# Mutating a nanobody against a bacterial CoA-binding domain-containing protein

The target, a bacterial CoA-binding domain-containing protein: MSFENPDDDTLRRLLDDIKTIAVVGLSPQPARPSFRVAQAMQGYGFRIVPVRPAVEQVLGEKAYARLDDIPFKVDLVNVFRAAEHVPAIVEQCLALHLPAIWIQEGIVHVEAAETGRAAGMTVVMDRCLLKEYIRLRTA

The starting nanobody, numbered sequentially rather than by an antibody scheme: QVQLQESGGGLVQPGGSLRLSCAASGFKGSNGYMRWYRQAPGEEREFVAFIFGRSGLTNYADSVKGRFTISRDNGKNTLYLQMNSLKPEDTAVYFCVANGDDGEQSWGQGTQVTVSS

Structure prediction before any mutation:
Amino acid sequence: MSFENPDDDTLRRLLDDIKTIAVVGLSPQPARPSFRVAQAMQGYGFRIVPVRPAVEQVLGEKAYARLDDIPFKVDLVNVFRAAEHVPAIVEQCLALHLPAIWIQEGIVHVEAAETGRAAGMTVVMDRCLLKEYIRLRTA
Amino acid sequence: QVQLQESGGGLVQPGGSLRLSCAASGFKGSNGYMRWYRQAPGEEREFVAFIFGRSGLTNYADSVKGRFTISRDNGKNTLYLQMNSLKPEDTAVYFCVANGDDGEQSWGQGTQVTVSS
Repeated sequence: MSFENPDDDTLRRLLDDIKTIAVVGLSPQPARPSFRVAQAMQGYGFRIVPVRPAVEQVLGEKAYARLDDIPFKVDLVNVFRAAEHVPAIVEQCLALHLPAIWIQEGIVHVEAAETGRAAGMTVVMDRCLLKEYIRLRTA
Repeated sequence: QVQLQESGGGLVQPGGSLRLSCAASGFKGSNGYMRWYRQAPGEEREFVAFIFGRSGLTNYADSVKGRFTISRDNGKNTLYLQMNSLKPEDTAVYFCVANGDDGEQSWGQGTQVTVSS
């Protein structure tokens, strides 16, 4: 089984259309990559929804323990969890009918990514959301 | 509450074309998620095509890529599925599906497509 990321035109369309990003594994620690990326994206005007158990708030936003606890539409799930957790997150996204998942730089699970893609999700893997956002908006 | 009504199904010979339409009411704008699913007798529902947002981001099941085209006319709140090069395997009830602002899916009643000589 193989997986290829979407092309730049697809990524631009995704980034132009999303507003609400659920960040799975968003650390409340300012030095962590998940916090830095989420904070930067929030600064660009995206709504950040932290998904992390046992935390009440991150970046001024109410945190939810699970994706299915979020009571409003989510456009993108951004994943900062070890690769072994990715299959369960993809299954949750599919069960919730979510349109897109972005698995962060350094996190690779080809079978799970392909499962999401084949079921109709836009799947990005092993890329930093912030870096791609900056790169693609400078065209 | 989103209400969906499909039309355009019918009987067609292999290699033929059909265009399905889905009229939506109560749908709030271009950022919604709209899909076509299909279900053959005795089978599970199968993803066919997906369109997201104003940009028209699209995804297709591998079995229909290059033959089917999803599109949306936001001015008329209508979702389309152009089906070309139809095969007997495409025989199914086709459903239009949309997600509302609360994340809940709304399903149309379905329209039958039969591909037979």

Every structure and binding effect below is computed and, however reasonable it looks, has not been measured.

## 1. Y33F + G56N + L57F

The mutant Y33F + G56N + L57F is predicted to be very harmful relative to the starting design, which remains the template for further mutations. In the template, CDR1 residue Y33 hydrogen-bonds to target D75 and the backbone of V74. In CDR2, L57 rests against target helix residues T10, R13 and L14, while G56 only grazes the surface.

Phenylalanine at 33 lacks tyrosine's hydroxyl, and the other two mutations add bulk beside the helix. The mutant cannot be placed reliably on the target, and no single change can be blamed.

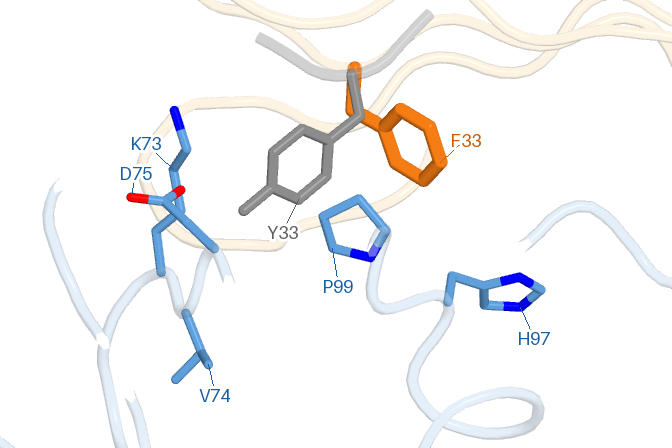
Y33F near target K73, V74, D75 and P99, with the old side chain gray, the new one orange and target residues blue. Dashes in these pictures mark polar contacts in a single prediction; only those that persist from model to model count as bonds in the text.

## 2. F50W + F52T + N99R

F50W + F52T + N99R comes out far behind in the prediction and is dropped. The template's F50 and F52 both lie against target P99, and F52 also reaches D17, I18 and D75. Binder N99 hardly meets the target.

Enlarging one ring while replacing the other with a small polar group may spoil the fit around the proline. No dependable complex emerges, however, and the new arginine could also contribute.

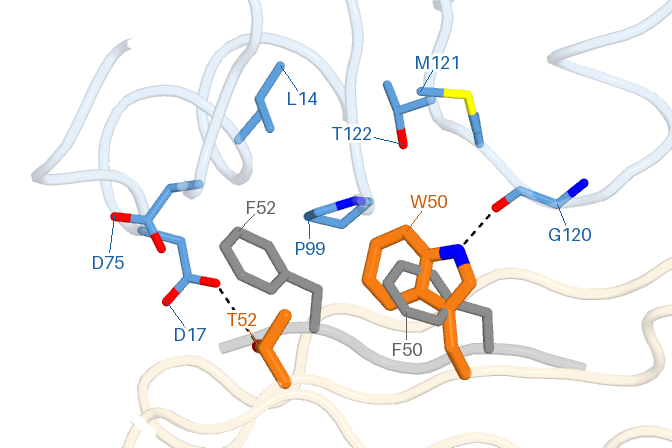
F52T and F50W near target L14, D17, D75 and P99.

## 3. R54T

R54T is predicted to weaken binding, so the template keeps its arginine. Binder R54 only brushes target D17 here, whereas threonine forms hydrogen bonds to it. Meanwhile, binder F52 loses its packing against target P99, and binder L57 loses target T10. The lost packing may outweigh the new bonds, which is a reason to inspect the neighbours of any mutation.

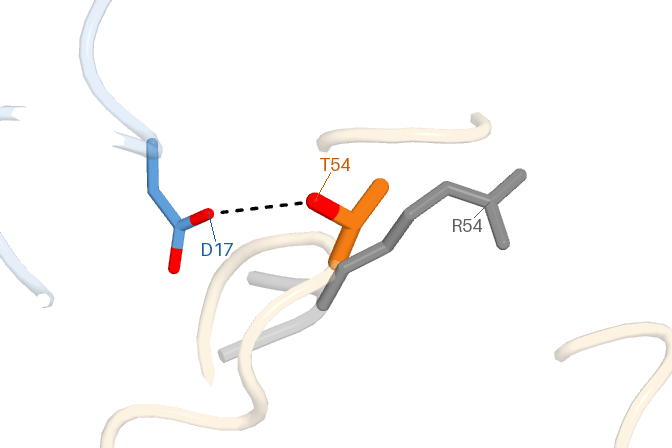
R54T beside target D17.

## 4. D101E

D101E is predicted to be harmless but to bring no gain, and the template stands. This CDR3 residue makes a backbone-to-backbone hydrogen bond with target K73 both before and after. That bond uses no side-chain atoms, which probably explains why a longer side chain of the same charge matters little.

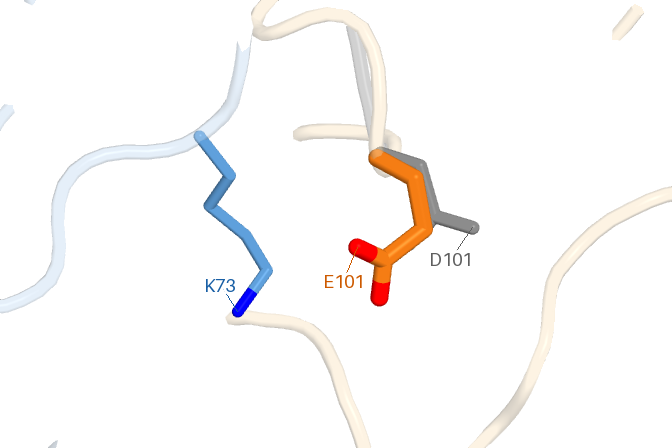
D101E beside target K73.

## 5. G53S + Q105N

The pair G53S + Q105N comes out ahead in the prediction and becomes the template. Binder position 53 skims target D17 with either residue. The shorter N105 still rests on target H97 but gives up glutamine's hydrogen bond, while binder Y37 now both packs against H97 and hydrogen-bonds to it. Binder F52 loses contact with target I18.

Shortening residue 105 may give Y37 access to the histidine, although neither mutation is tested alone.

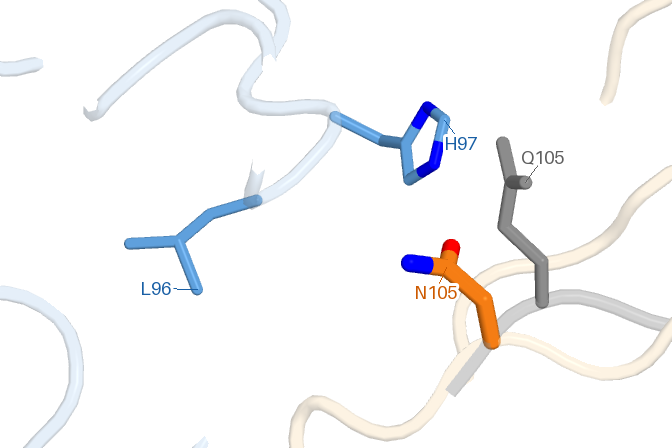
Q105N near target L96 and H97.

## 6. N31S + Y33N + D102G

N31S + Y33N + D102G is predicted to be helpful, and all three mutations are carried forward. Binder position 31 loses its backbone hydrogen bond to target K73 and keeps no steady contact. Y33 sits against target K73, D75 and P99 and hydrogen-bonds to D75, whereas N33 only grazes K73 and P99. Binder position 102 stays peripheral.

These changes are losses of contact, so they do not explain the improvement.

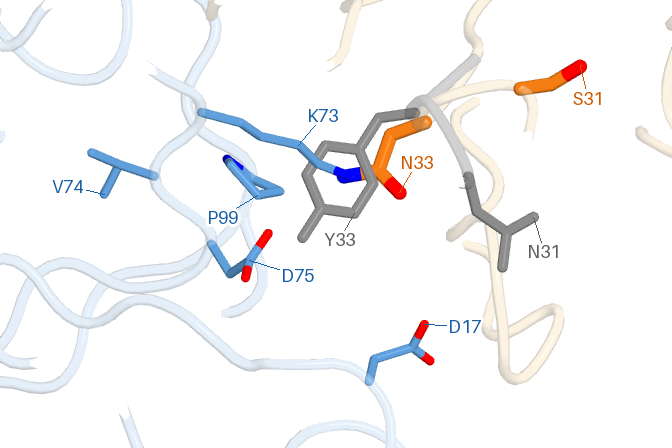
Y33N and N31S near target K73, V74, D75 and P99.

## 7. S53A + N99F + G100F

With S53A + N99F + G100F, binding is predicted to weaken sharply, and the template is retained. The binder's new F99 packs against target H97, while its A53 and F100 make only glancing contact. Binder N105 loses its place on H97, and binder D101 loses its backbone bond to target K73.

Two large rings, one replacing a flexible glycine, may reshape CDR3 at the expense of its existing contacts, though the three effects cannot be separated.

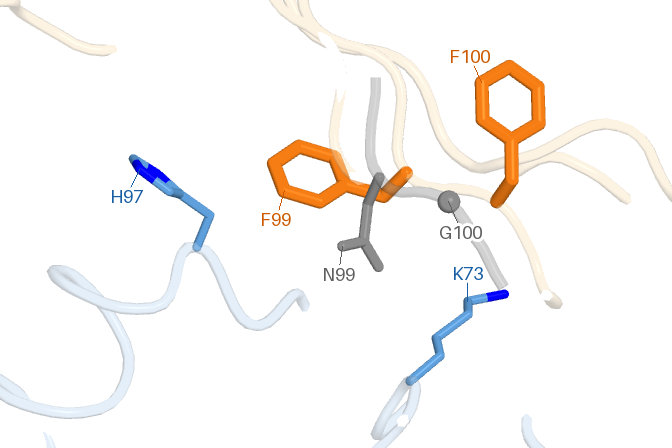
N99F and G100F near target K73 and H97.

## 8. F52Y

F52Y is predicted to strengthen binding and joins the template. The ring keeps its packing against target L14, D17 and P99, and the residue gains hydrogen bonds to T122 and the backbone of P99. Tyrosine is phenylalanine plus a hydroxyl, so the likely benefit is that it satisfies nearby polar groups without sacrificing the ring's fit.

Elsewhere, binder Y37 loses its hydrogen bond to target H97, and binder D101 trades its backbone bond with target K73 for a salt bridge.

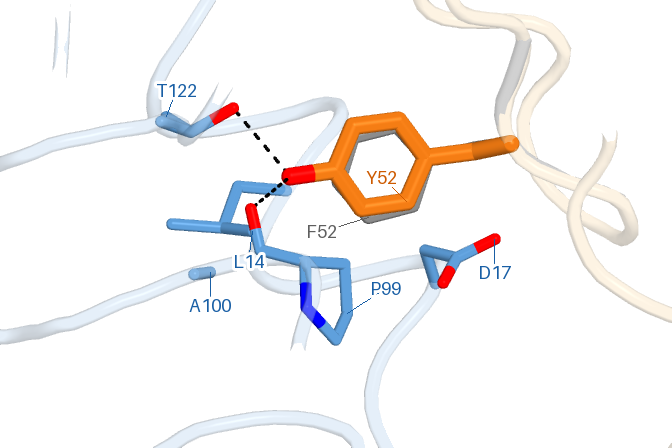
F52Y among target L14, D17, P99, A100 and T122.

## 9. S55I

The prediction puts S55I far behind the template, so serine stays. Binder S55 nestles against target R13 and D17, hydrogen-bonding to D17 through both backbone and side chain. Isoleucine has no hydroxyl to offer the aspartate, and its branched bulk may crowd the helix. Both explanations are inferences, since the mutant has no reliable modelled position.

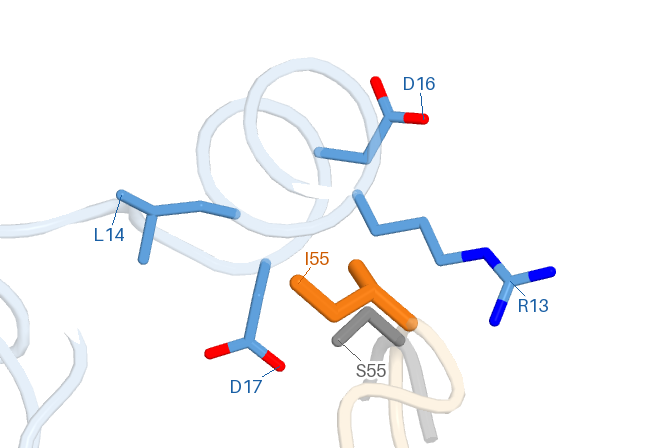
S55I laid onto the template's pose, near target R13, L14, D16 and D17.

## 10. F50E

F50E is predicted to be very harmful and is discarded. Binder F50 covers target P99, a favorable pairing of an aromatic face with a proline ring. With glutamate, no convincing complex is found. It probably removes that packing and puts a charge in a nonpolar spot, where shedding water is costly.

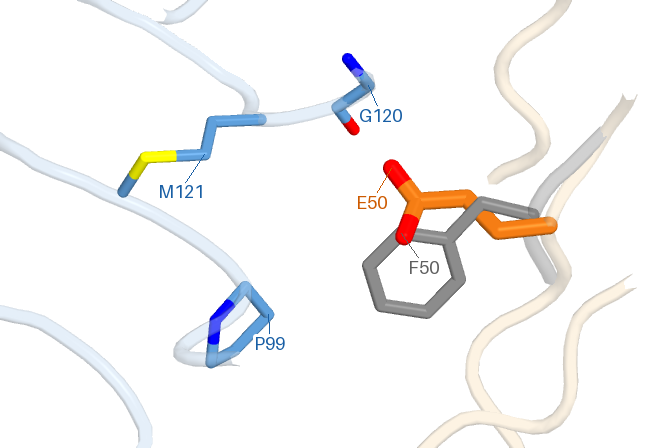
F50E laid onto the template's pose, near target P99, G120 and M121.

## 11. Y52L

Y52L comes out far behind in the prediction, leaving tyrosine in the template. Leucine is hydrophobic, but it cannot reproduce tyrosine's hydrogen bonds to target P99 and T122, and it has no flat ring to lay against L14, D17 and P99. The mutant's placement is uncertain. Since earlier templates dock with phenylalanine here, ring shape probably matters as well as the hydroxyl.

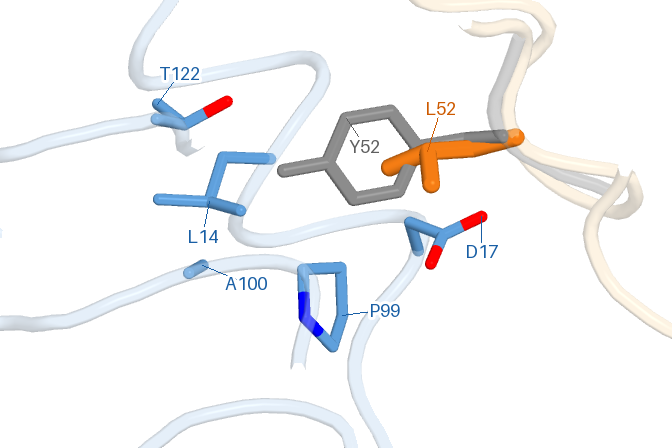
Y52L laid onto the template's pose, among target L14, D17, P99 and T122.

## 12. Y52F + S55T

Together, Y52F + S55T are predicted to weaken binding greatly, and neither is kept. Binder F52 retains its packing but loses the hydrogen bonds to target P99 and T122. Binder T55 still bonds to target D17, and adds a backbone bond to R13 and contact with D16. Binder Y37 and N59 gain contacts with target H97 and G120 respectively, while binder D101 loses its salt bridge.

Undoing F52Y plausibly accounts for part of the drop. The threonine's own effect is not isolated.

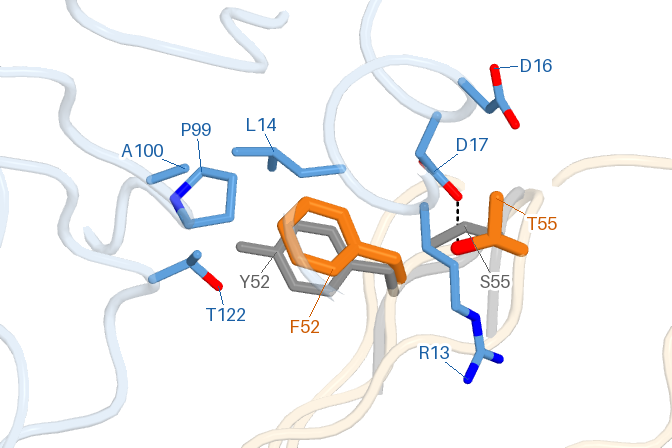
Y52F and S55T near target R13, D16, D17, P99 and T122.

## 13. N59Y + D101Q

N59Y + D101Q is predicted to be strongly harmful, so the template is unchanged. Binder N59 hydrogen-bonds to target T122 and the backbone of G120, and binder D101 pairs with the positive charge of target K73.

Tyrosine is probably too long to make asparagine's bonds, and neutral glutamine cannot form a salt bridge. Either or both could matter, and there is no trustworthy structure of the mutant complex to consult.

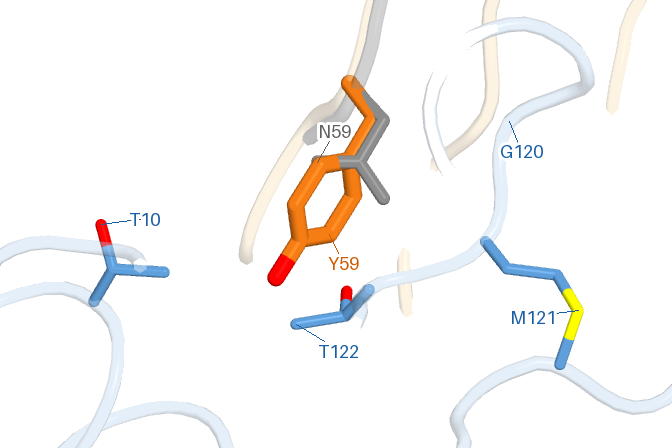
N59Y laid onto the template's pose, near target T10, G120, M121 and T122.

## 14. R35S

In the prediction, R35S falls far behind and is not adopted. Binder R35 lies along target H97 and hydrogen-bonds to its backbone, whereas serine makes no lasting contact, presumably because it is too short. The salt bridge from binder D101 to target K73 also disappears. Binder Y37 gains contacts with target H97, and binder N59 with target G120, but these apparently do not compensate.

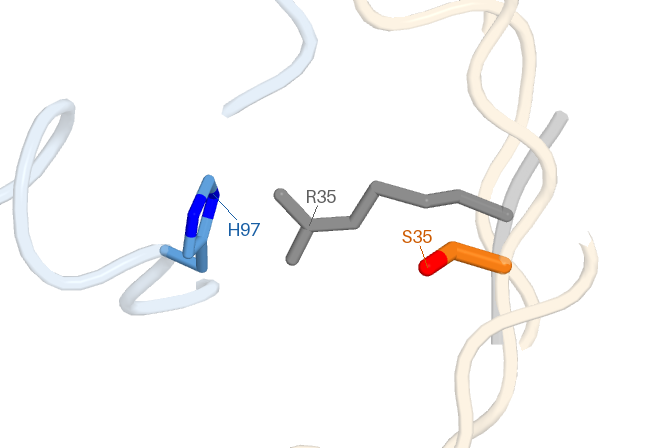
R35S beside target H97.

## 15. R54Y + L57D

R54Y + L57D is predicted to weaken binding severely, and the template stays. Binder R54, marginal at the start, now hydrogen-bonds to target D17, lies against D17 and K19, and forms a salt bridge with D75, despite the nearby positive charges of K19 and K73. Binder L57 still covers target T10, R13 and L14.

Tyrosine cannot keep the salt bridge, and aspartate puts a charge where a hydrophobic side chain packs. The mutant docks in no dependable way, and each mutation's share is unknown.

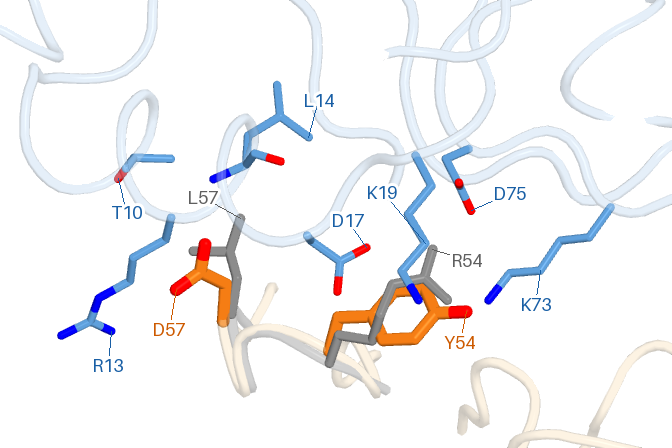
R54Y and L57D laid onto the template's pose, near target T10, R13, L14, D17, K19 and D75.

## The resulting design and what the target wants

The best design overall is mutant 8, which carries N31S + Y33N + F52Y + G53S + D102G + Q105N. It comes out far ahead of the starting nanobody in the prediction, with a confidently modelled interface.

Its sequence: QVQLQESGGGLVQPGGSLRLSCAASGFKGSSGNMRWYRQAPGEEREFVAFIYSRSGLTNYADSVKGRFTISRDNGKNTLYLQMNSLKPEDTAVYFCVANGDGGENSWGQGTQVTVSS

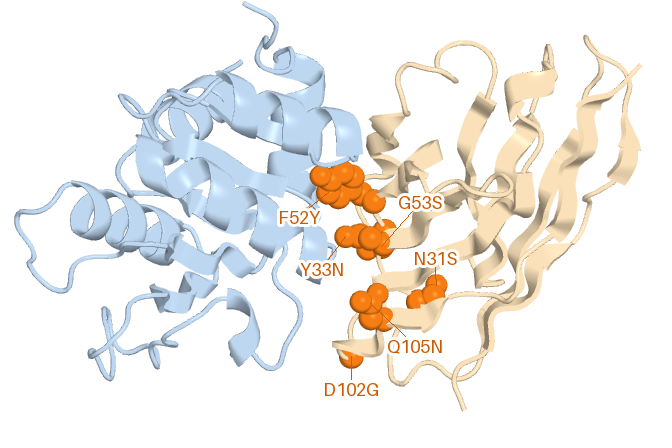
The final complex, with the target pale blue, the binder pale orange and side chains that differ from the start as orange spheres.

The predictions favor an interface carried mainly by CDR2, with aromatic rings at binder positions 50 and 52 against target P99. Tyrosine does best of the residues tried at 52, apparently because it also bonds to target T122 and the P99 backbone. Along the target helix from T10 to D17, they favor a small hydrogen-bonding serine at binder position 55. In CDR1, they favor the long arginine at 35 that reaches target H97.

The modelled interface also uses the binder's positive R54 against target D75, hydrophobic L57 against the helix, compact polar N59 against target G120 and T122, and acidic D101 against target K73. Much of that evidence comes from combined mutations and is less certain. In the framework, binder F47 covers target A119 and G120, and binder D62 pairs with target R117, but neither is tested by mutation.

The predictions argue against a negative charge at binder position 50, loss of the ring at 52, hydrophobic bulk at 55 and a short side chain at 35. More tentatively, they disfavor large rings at binder positions 99 and 100. They favor new hydrogen bonds that leave the existing packing intact.